Side-chain replacements in a minibinder against a HipA-like protein

The target is the HipA-like C-terminal domain-containing protein from Sphingopyxis bauzanensis.

Target sequence: MRALRPISTQRFDRPAPGQRFHVASFAGVLHTHWNTPTIGYHQFFQATRAITRHQGDVEQAYRRMVFNILSSNRDDHAGQHAYLMDNAGQWRLSPAYDLTFSHGPRGEHYLDVDGEGRRPTRAHATTLAQKHGIALPLANKIIDEVRASLSSWTDIAEETGVTASAKEIRTRLTEIDLDFRP

Starting binder sequence: GREAIAFALFRILLKALGLDDIDSREAAEDLIEALRASLDRAGGRDRRYRRRLRRLLRKVMKAKKKMPPNSEEDLFEIWRYRNEWMRAYFRHS

The two are predicted to dock like this:
């Protein structure tokens, strides 16, 4: 092997294509403040499709919306969602982050569900899903999977040491779940 | 408290997403790789950002050394470090 001109690790170790775009928040993609009242899950699904070009990520965004509704994460503002570039240079929906139990401002979700922020129902969720290429059987299947997971709240809360709020949270989750029965 | 509620919700989220078989050591390794890549690409003018990333990298590496496989508690810890990494990135950008 012939010795060639040394490659400077400093210059070759600084390729920058896409470095500034490895993470983008949903609010950042919209060039808006995360608490803007005109932003809802419709825009989240639109942005997800446009950025990732991956219908599976739109389906995951829908599942995340359903989880936020049924778990009463009403602090679900545009800054709570993000996109990551993978090693192949493809944008993908990031893993969920900043999970909370929250009543939200004035008892509403930050992101509306098909125009409804206070009391989204199964119909609101499935109507929105269909507008974004998620067929009704899959939209309902996702709802029921998330409902089944959240039905474990009492057992998991006990196992993890949730004490002071466990009943209050259970009561609230039960109330929300009533609107998601088939 | 709030940390226990977040952990309970995280466990439920794993079930809801079908991710309850993720290995905490593998998740830590993936985050370490992401942090190193972010550090390598951060500019010299990003001193506060780079210092924050180095501190976080040290925390994740220390946590990984202590992990048994297949711990939901350790996976939750790594998930919280990943959230910290993403928030640092958003402030920087």
């Amino acid at each position: 092997m012939r010795a060639l001109r040394p490659i400077s690790t400093q210059r070759f170790d600084r390729p920058a294509p896409g470095q500034r775009f490895h993470v983008a928040s949903f609010a950042g993609v919209l060039h808006t403040h995360w608490n803007t009242p005109t932003i809802g899950y419709h825009q989240f699904f639109q942005a997800t499709r446009a950025i990732t070009r991956h219908q599976g990520d739109v389906e995951q965004a829908y599942r995340r919306m359903v989880f936020n509704i049924l778990s009463s994460n009403r602090d679900d503002h545009a800054g709570q969602h993000a996109y990551l570039m993978d090693n192949a240079g493809q944008w993908r929906l990031s893993p969920a982050y900043d999970l909370t139990f929250s009543h939200g401002p004035r008892g509403e979700h930050y992101l509306d569900v098909d125009g409804e922020g206070r009391r989204p129902t199964r119909a609101h969720a499935t109507t929105l899903a269909q507008k974004h290429g998620i067929a009704l059987p899959l939209a309902n299947k996702i709802i029921d999977e998330v409902r089944a997971s959240l039905s474990s709240w009492t057992d998991i809360a006990e196992e993890t040491g949730v004490t002071a709020s466990a009943k209050e949270i259970r009561t609230r989750l039960t109330e929300i779940d009533l609107d998601f029965r088939p | 408290g709030r940390e226990a509620i977040a952990f309970a919700l995280f466990r439920i989220l794993l079930k809801a997403l079908g991710l309850d078989d993720i290995d905490s050591r593998e998740a830590a390794e993936d985050l370490i790789e992401a942090l190193r890549a972010s550090l390598d690409r951060a500019g010299g003018r990003d001193r506060r950002y780079r210092r924050r990333l180095r501190r976080l990298l040290r925390k994740v590496m220390k946590a990984k050394k202590k992990m048994p496989p297949n711990s939901e508690e350790d996976l939750f810890e790594i998930w919280r470090y990943r959230n910290e990494w993403m928030r640092a990135y958003f402030r920087h950008s």

Every structure and binding outcome here comes from computation rather than experiment.

The first design introduces Arg87Glu/Phe90Tyr into binder helix 4, where Arg87 forms a salt bridge with target Asp98 and Phe90 lies against target Val23, Ala24, Ser25, Ala82 and Tyr97. Predicted binding is about the same, and the starting binder remains the parent sequence. Glu87 has no steady partner and Tyr90 meets target Ser25, Ala27 and Trp34, suggesting that the bridge is dispensable.

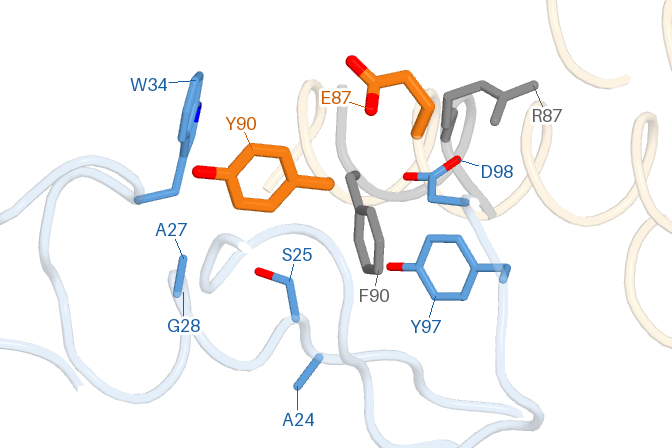
Arg87Glu/Phe90Tyr, with old side chains gray, new ones orange and target residues, including Trp34 and Asp98, blue. The close-ups each come from a single predicted structure, whose polar contacts are dashed; the text counts only contacts that most of the models share.

Arg11Leu/Arg87Pro alters the same arginine and another in helix 1, which pairs with target Glu159 and touches Ile156 and Thr160. The design comes out far behind in the prediction and has no reliable placement. Leucine cannot form a salt bridge and proline may disrupt helix 4, so either could be responsible.

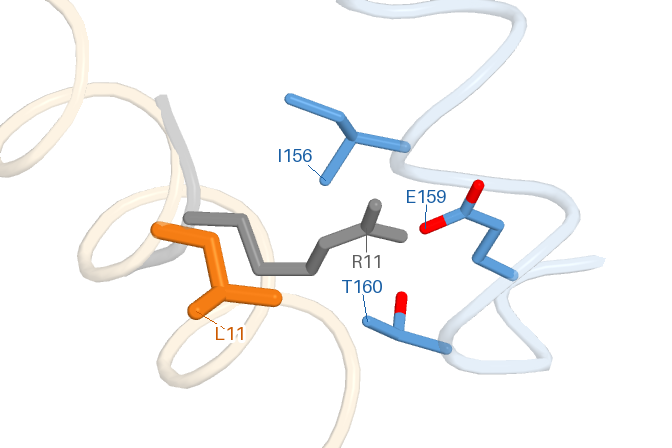
Arg11Leu beside target Ile156, Glu159 and Thr160.

Arg11Thr/Asp40Lys replaces that partner of target Glu159 along with a helix 2 aspartate that has no steady contact. It is predicted to bind worse. Thr11 reaches only target Ile156 and Lys40 finds no partner, which points to lost charge and reach at binder position 11.

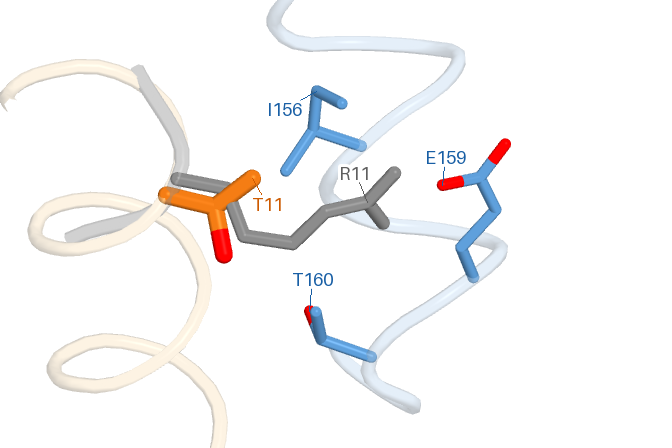
Arg11Thr with target Ile156, Glu159 and Thr160.

In Ala16Arg/Met86Leu, the original alanine touches target Phe67 and hydrogen-bonds through its backbone to Arg63 and Ser149, while the methionine meets target Leu84 and Tyr97. Predicted binding is much worse, with no dependable model of the complex. Arginine may be too large for the alanine's site, although its effect is not isolated.

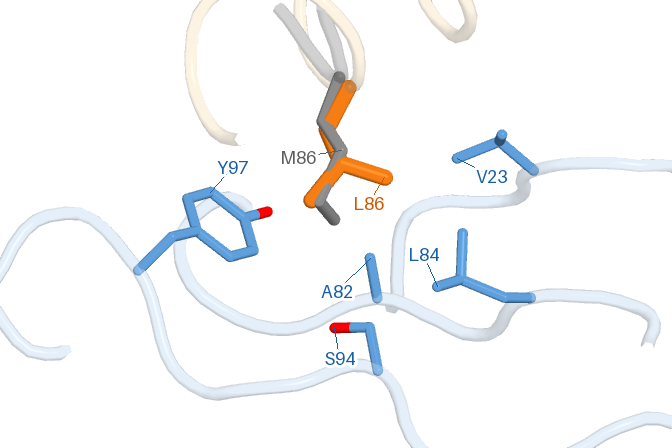
Met86Leu laid onto the parent's pose, near target Leu84 and Tyr97.

Arg11His/Ile12Val changes the bridging arginine and its neighbor, which sits among target Phe67, Ser149, Leu150, Trp153 and Ile156. This pair comes out behind in the prediction. Its placement is uncertain, but the shorter side chains plausibly give up both charge pairing and hydrophobic contact.

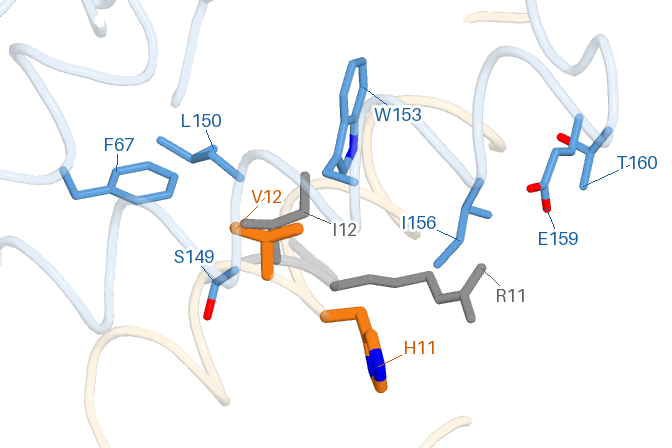
Arg11His/Ile12Val near target Phe67, Trp153 and Glu159.

Leu13Gln/Tyr89Arg replaces a leucine touching target Phe67 and Leu99 and a tyrosine touching target Val23. The prediction is essentially unchanged. Both new residues keep those partners, and Arg89 adds a hydrogen bond to the Val23 backbone. Their methylene groups may stand in for the former nonpolar surfaces.

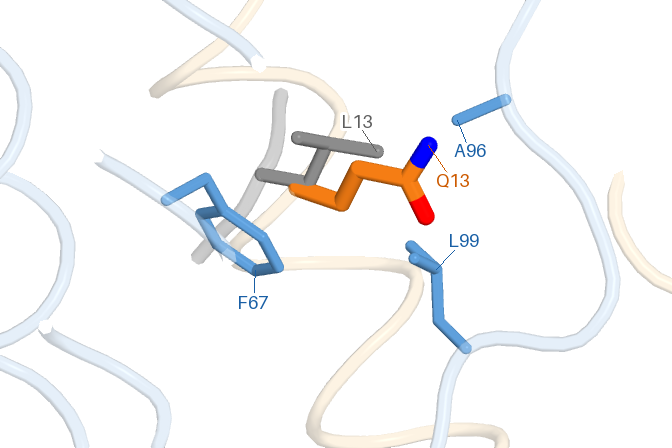
Leu13Gln beside target Phe67, Ala96 and Leu99.

Lys15Ile/Leu17His exchanges a lysine hydrogen-bonded to target Ser152 and a leucine resting on target Arg63. The design is predicted to bind about as well as the parent sequence. Ile15 touches target Ser149 and His17 stays on Arg63, so the lysine's hydrogen bond appears nonessential.

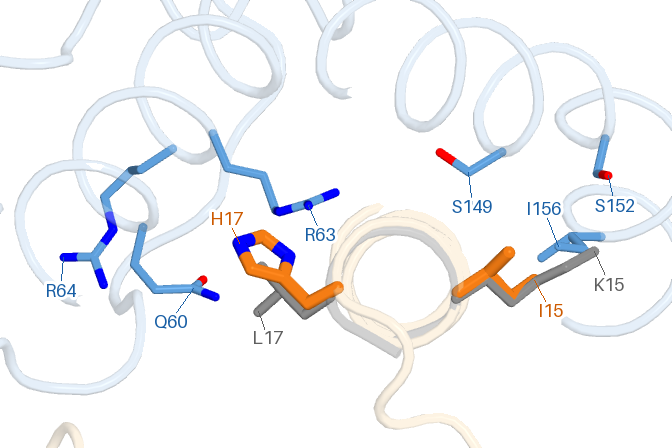
Lys15Ile/Leu17His near target Arg63, Ser149 and Ser152.

Ala4Val/Arg11Met enlarges an alanine touching target Val162 and replaces the arginine paired with target Glu159. It comes out level in the prediction. The binder shifts, Met11 only grazes the target, and Val4 spans target Thr160, Gly161 and Val162. The added packing may offset the missing salt bridge.

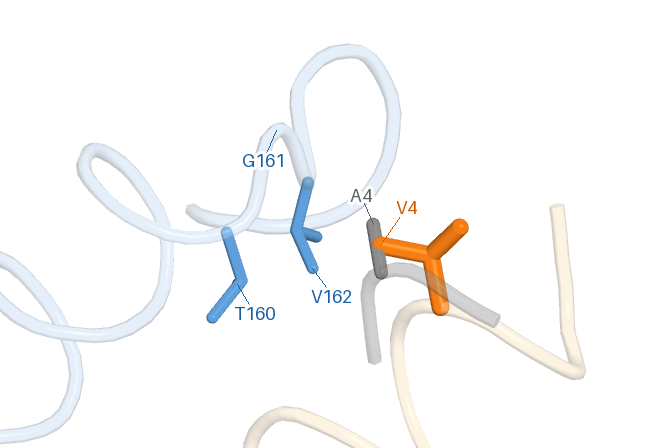
Ala4Val against target Thr160, Gly161 and Val162.

Leu13Gln/Glu33Asp revisits the leucine on target Phe67 and Leu99 and shortens a helix 2 glutamate that brushes target Asn87. This design is predicted to bind better and becomes the parent sequence. Gln13 keeps both partners, Asp33 has no steady one, and binder Ala8 gains target Thr160. These contacts do not clearly explain the gain, and Gln13 brought none when paired with Arg89.

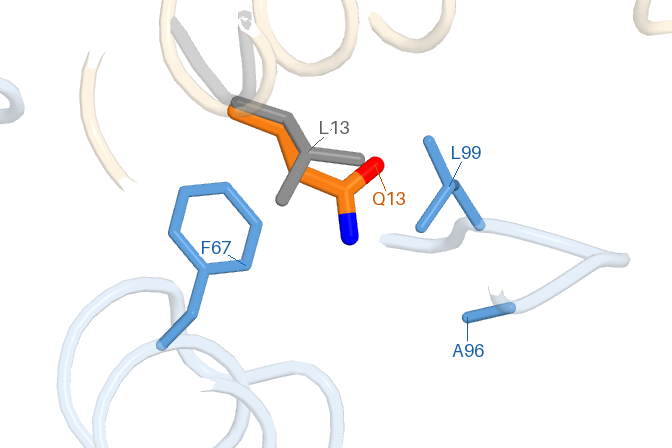
Leu13Gln with target Phe67, Ala96 and Leu99.

Ala4Leu/Ala8Leu enlarges two helix 1 alanines, the first facing target Val162 and the second Trp153 and Thr160. The prediction puts it far behind, with no trustworthy pose. The helix probably lies too close to the target here to accommodate both leucines.

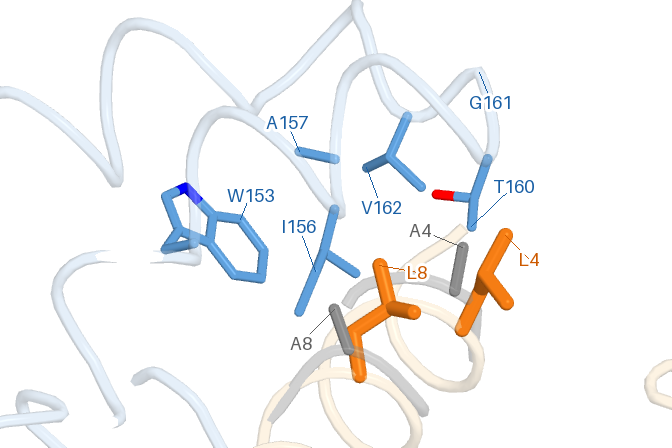
Ala4Leu/Ala8Leu near target Trp153, Thr160 and Val162.

Ile5Glu/Phe90Ala replaces an isoleucine on target Val162 and Ile169 and the ring covering the patch around target Val23. Predicted binding hardly changes. Glu5 retains target Ile169 and hydrogen-bonds to Ser165, while Ala90 loses steady contact. Either the ring contributes little or the new polar contacts compensate.

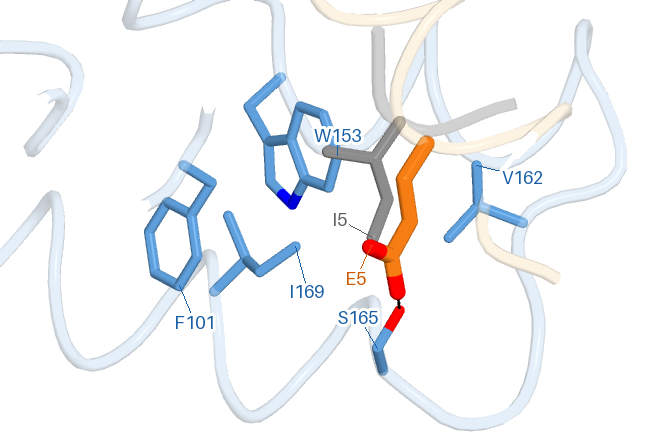
Ile5Glu beside target Val162, Ser165 and Ile169.

Ala34His/Arg41Gln modifies helix 2, where the alanine has no steady partner and the arginine touches target Gln19. It comes out ahead in the prediction, and both replacements are carried forward. His34, Gln41 and binder Ala37 now gather on target Phe21, with Gln41 also hydrogen-bonding to its backbone. This new patch likely explains the gain, though neither replacement can be credited alone.

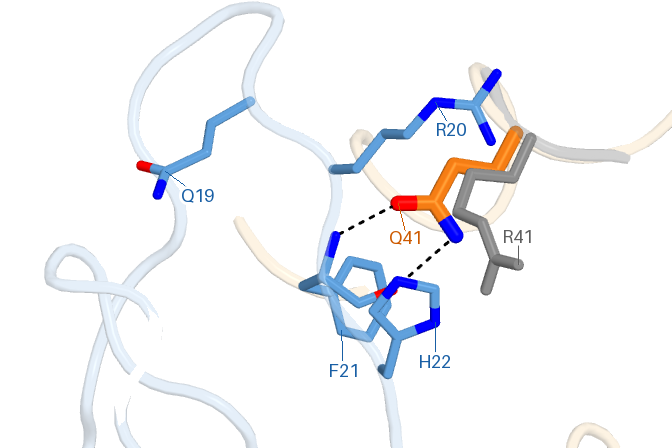
Arg41Gln near target Gln19, Arg20, Phe21 and His22.

Arg11Phe/Arg82Trp puts aromatic rings in place of the partner of target Glu159 and a helix 4 arginine that skims target Phe12, Leu84 and Pro95. The result is worse predicted binding. Trp82 settles on target Leu84 and Pro95, but the binder shifts, Phe11 has no steady contact, and binder Ile5, Phe7 and Ala8 each lose packing. Loosening helix 1 seems to outweigh the added contact.

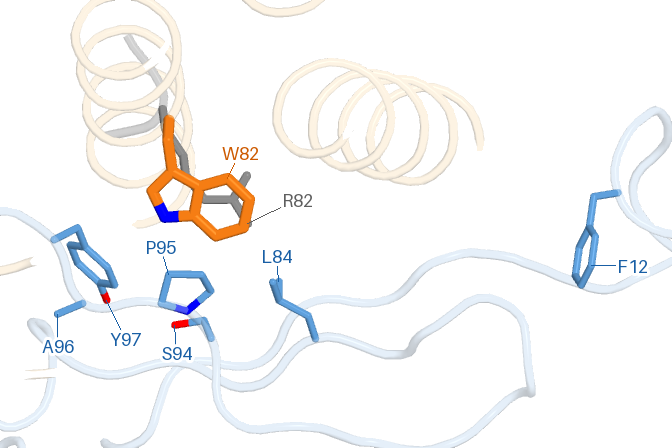
Arg82Trp beside target Phe12, Leu84 and Pro95.

Leu9Phe/Trp79Tyr changes a leucine touching target Phe101 and Trp153 and a tryptophan on target Ala96. The design is predicted to bind better and takes over as the parent sequence. Phe9 keeps the leucine's partners and adds target Ser71, Leu150, Ile169 and Leu173, while Tyr79 meets target Pro95. Fuller occupation of a largely hydrophobic pocket is a likely reason, although Tyr79 may contribute.

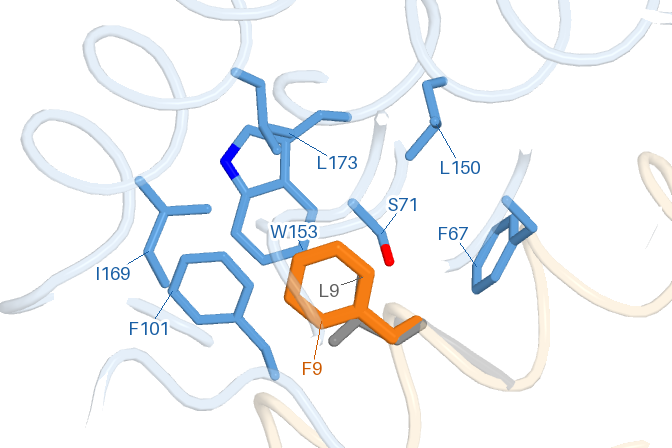
Leu9Phe among target Phe101, Leu150, Trp153, Ile169 and Leu173.

Ile12Leu/Met86Leu replaces an isoleucine on target Ser149, Leu150, Trp153 and Ile156 and a methionine now on target Val23 and Tyr97. The prediction shows no clear difference. Leu12 occupies much the same site, and Leu86 keeps only Tyr97. Similar-sized hydrophobic residues appear acceptable, which implicates Arg16 in the earlier Ala16Arg/Met86Leu result.

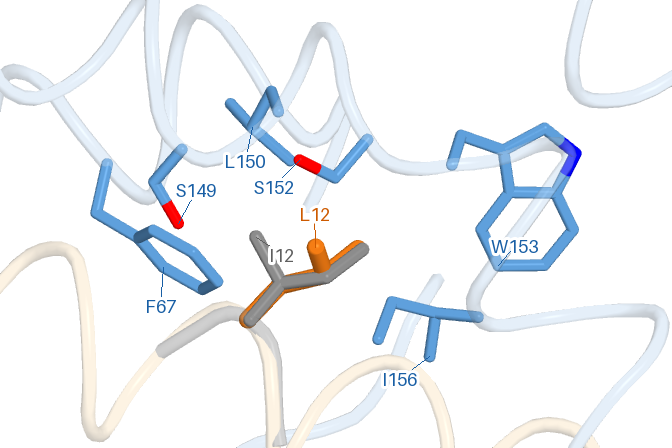
Ile12Leu among target Phe67, Leu150, Trp153 and Ile156.

Lys15Asn/Phe90Trp alters a lysine that now only brushes target Ser149 and the ring on target Val23, Ala24, Ser25 and Ala82. It comes out behind the parent sequence in the prediction. Asn15 hydrogen-bonds to Ser149, but Trp90 moves to target Ala27, His77 and Gly79, and the shifted binder loses helix 2 contacts with target Arg14. The larger ring may drive this displacement.

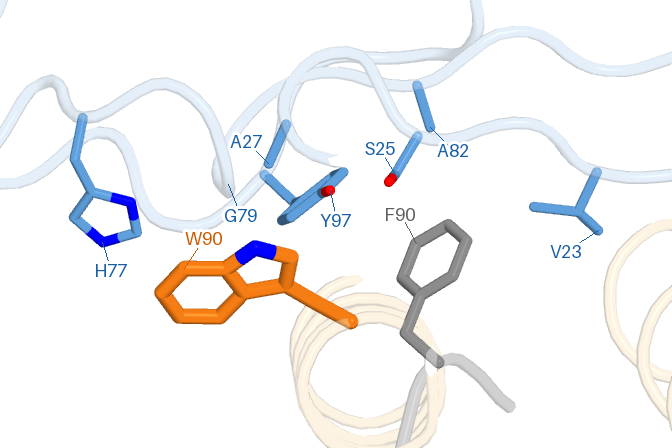
Phe90Trp near target Val23, Ala27, His77 and Gly79.

Ala16Gln/Tyr89Gln replaces the alanine now beside target Arg63, Phe67 and Val146 and the tyrosine on target Val23. This design is predicted to bind worse. Gln16 hydrogen-bonds to Arg63 and Gln89 keeps Val23, yet binder Leu17 loses contacts with target Gln60 and Arg63. As with arginine, a long side chain at binder position 16 may crowd the site.

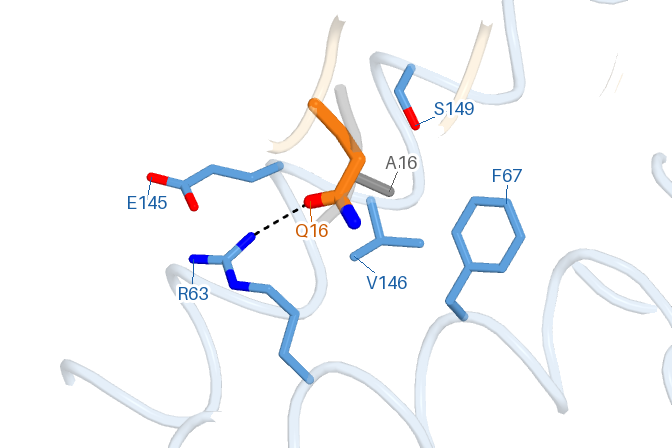
Ala16Gln beside target Arg63, Phe67, Val146 and Ser149.

The best design overall carries Leu9Phe/Leu13Gln/Glu33Asp/Ala34His/Arg41Gln/Trp79Tyr. It has a confidently modelled interface and is predicted to bind far better than the starting binder.

Final binder sequence: GREAIAFAFFRIQLKALGLDDIDSREAAEDLIDHLRASLDQAGGRDRRYRRRLRRLLRKVMKAKKKMPPNSEEDLFEIYRYRNEWMRAYFRHS

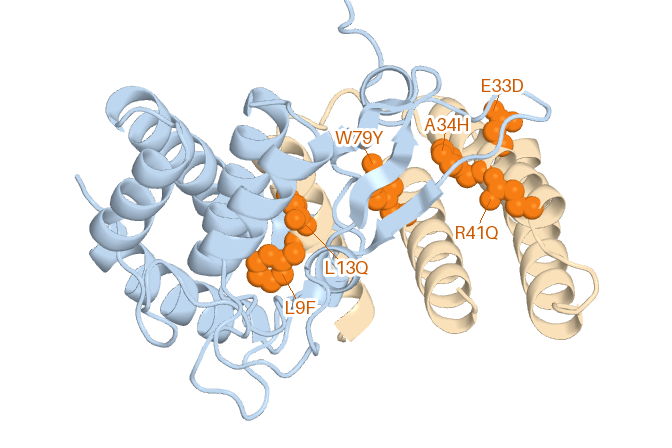
The final complex, with the target pale blue, the binder pale orange and the replaced side chains as orange spheres.

The predictions favor a binder whose helix 1 fits closely against the hydrophobic surface around target Phe67 and Trp153. On the binder, that means phenylalanine at position 9, isoleucine or leucine at 12, alanine at 8 and 16, and preferably arginine at 11 to pair with target Glu159, with glutamine accepted at 13. In helix 2, they favor His34 and Gln41 together on target Phe21, while binder Glu29 and Asp33 form salt bridges with target Arg14 in the final model. Helix 4 covers target Val23 and Tyr97 with mostly hydrophobic side chains and tolerates more variation.

Because replacements come in pairs, the cautions are inferences. The predictions argue against long side chains at binder position 16, leucines at both 4 and 8, proline at 87, tryptophan at 90, and removing Arg11 without compensating contacts.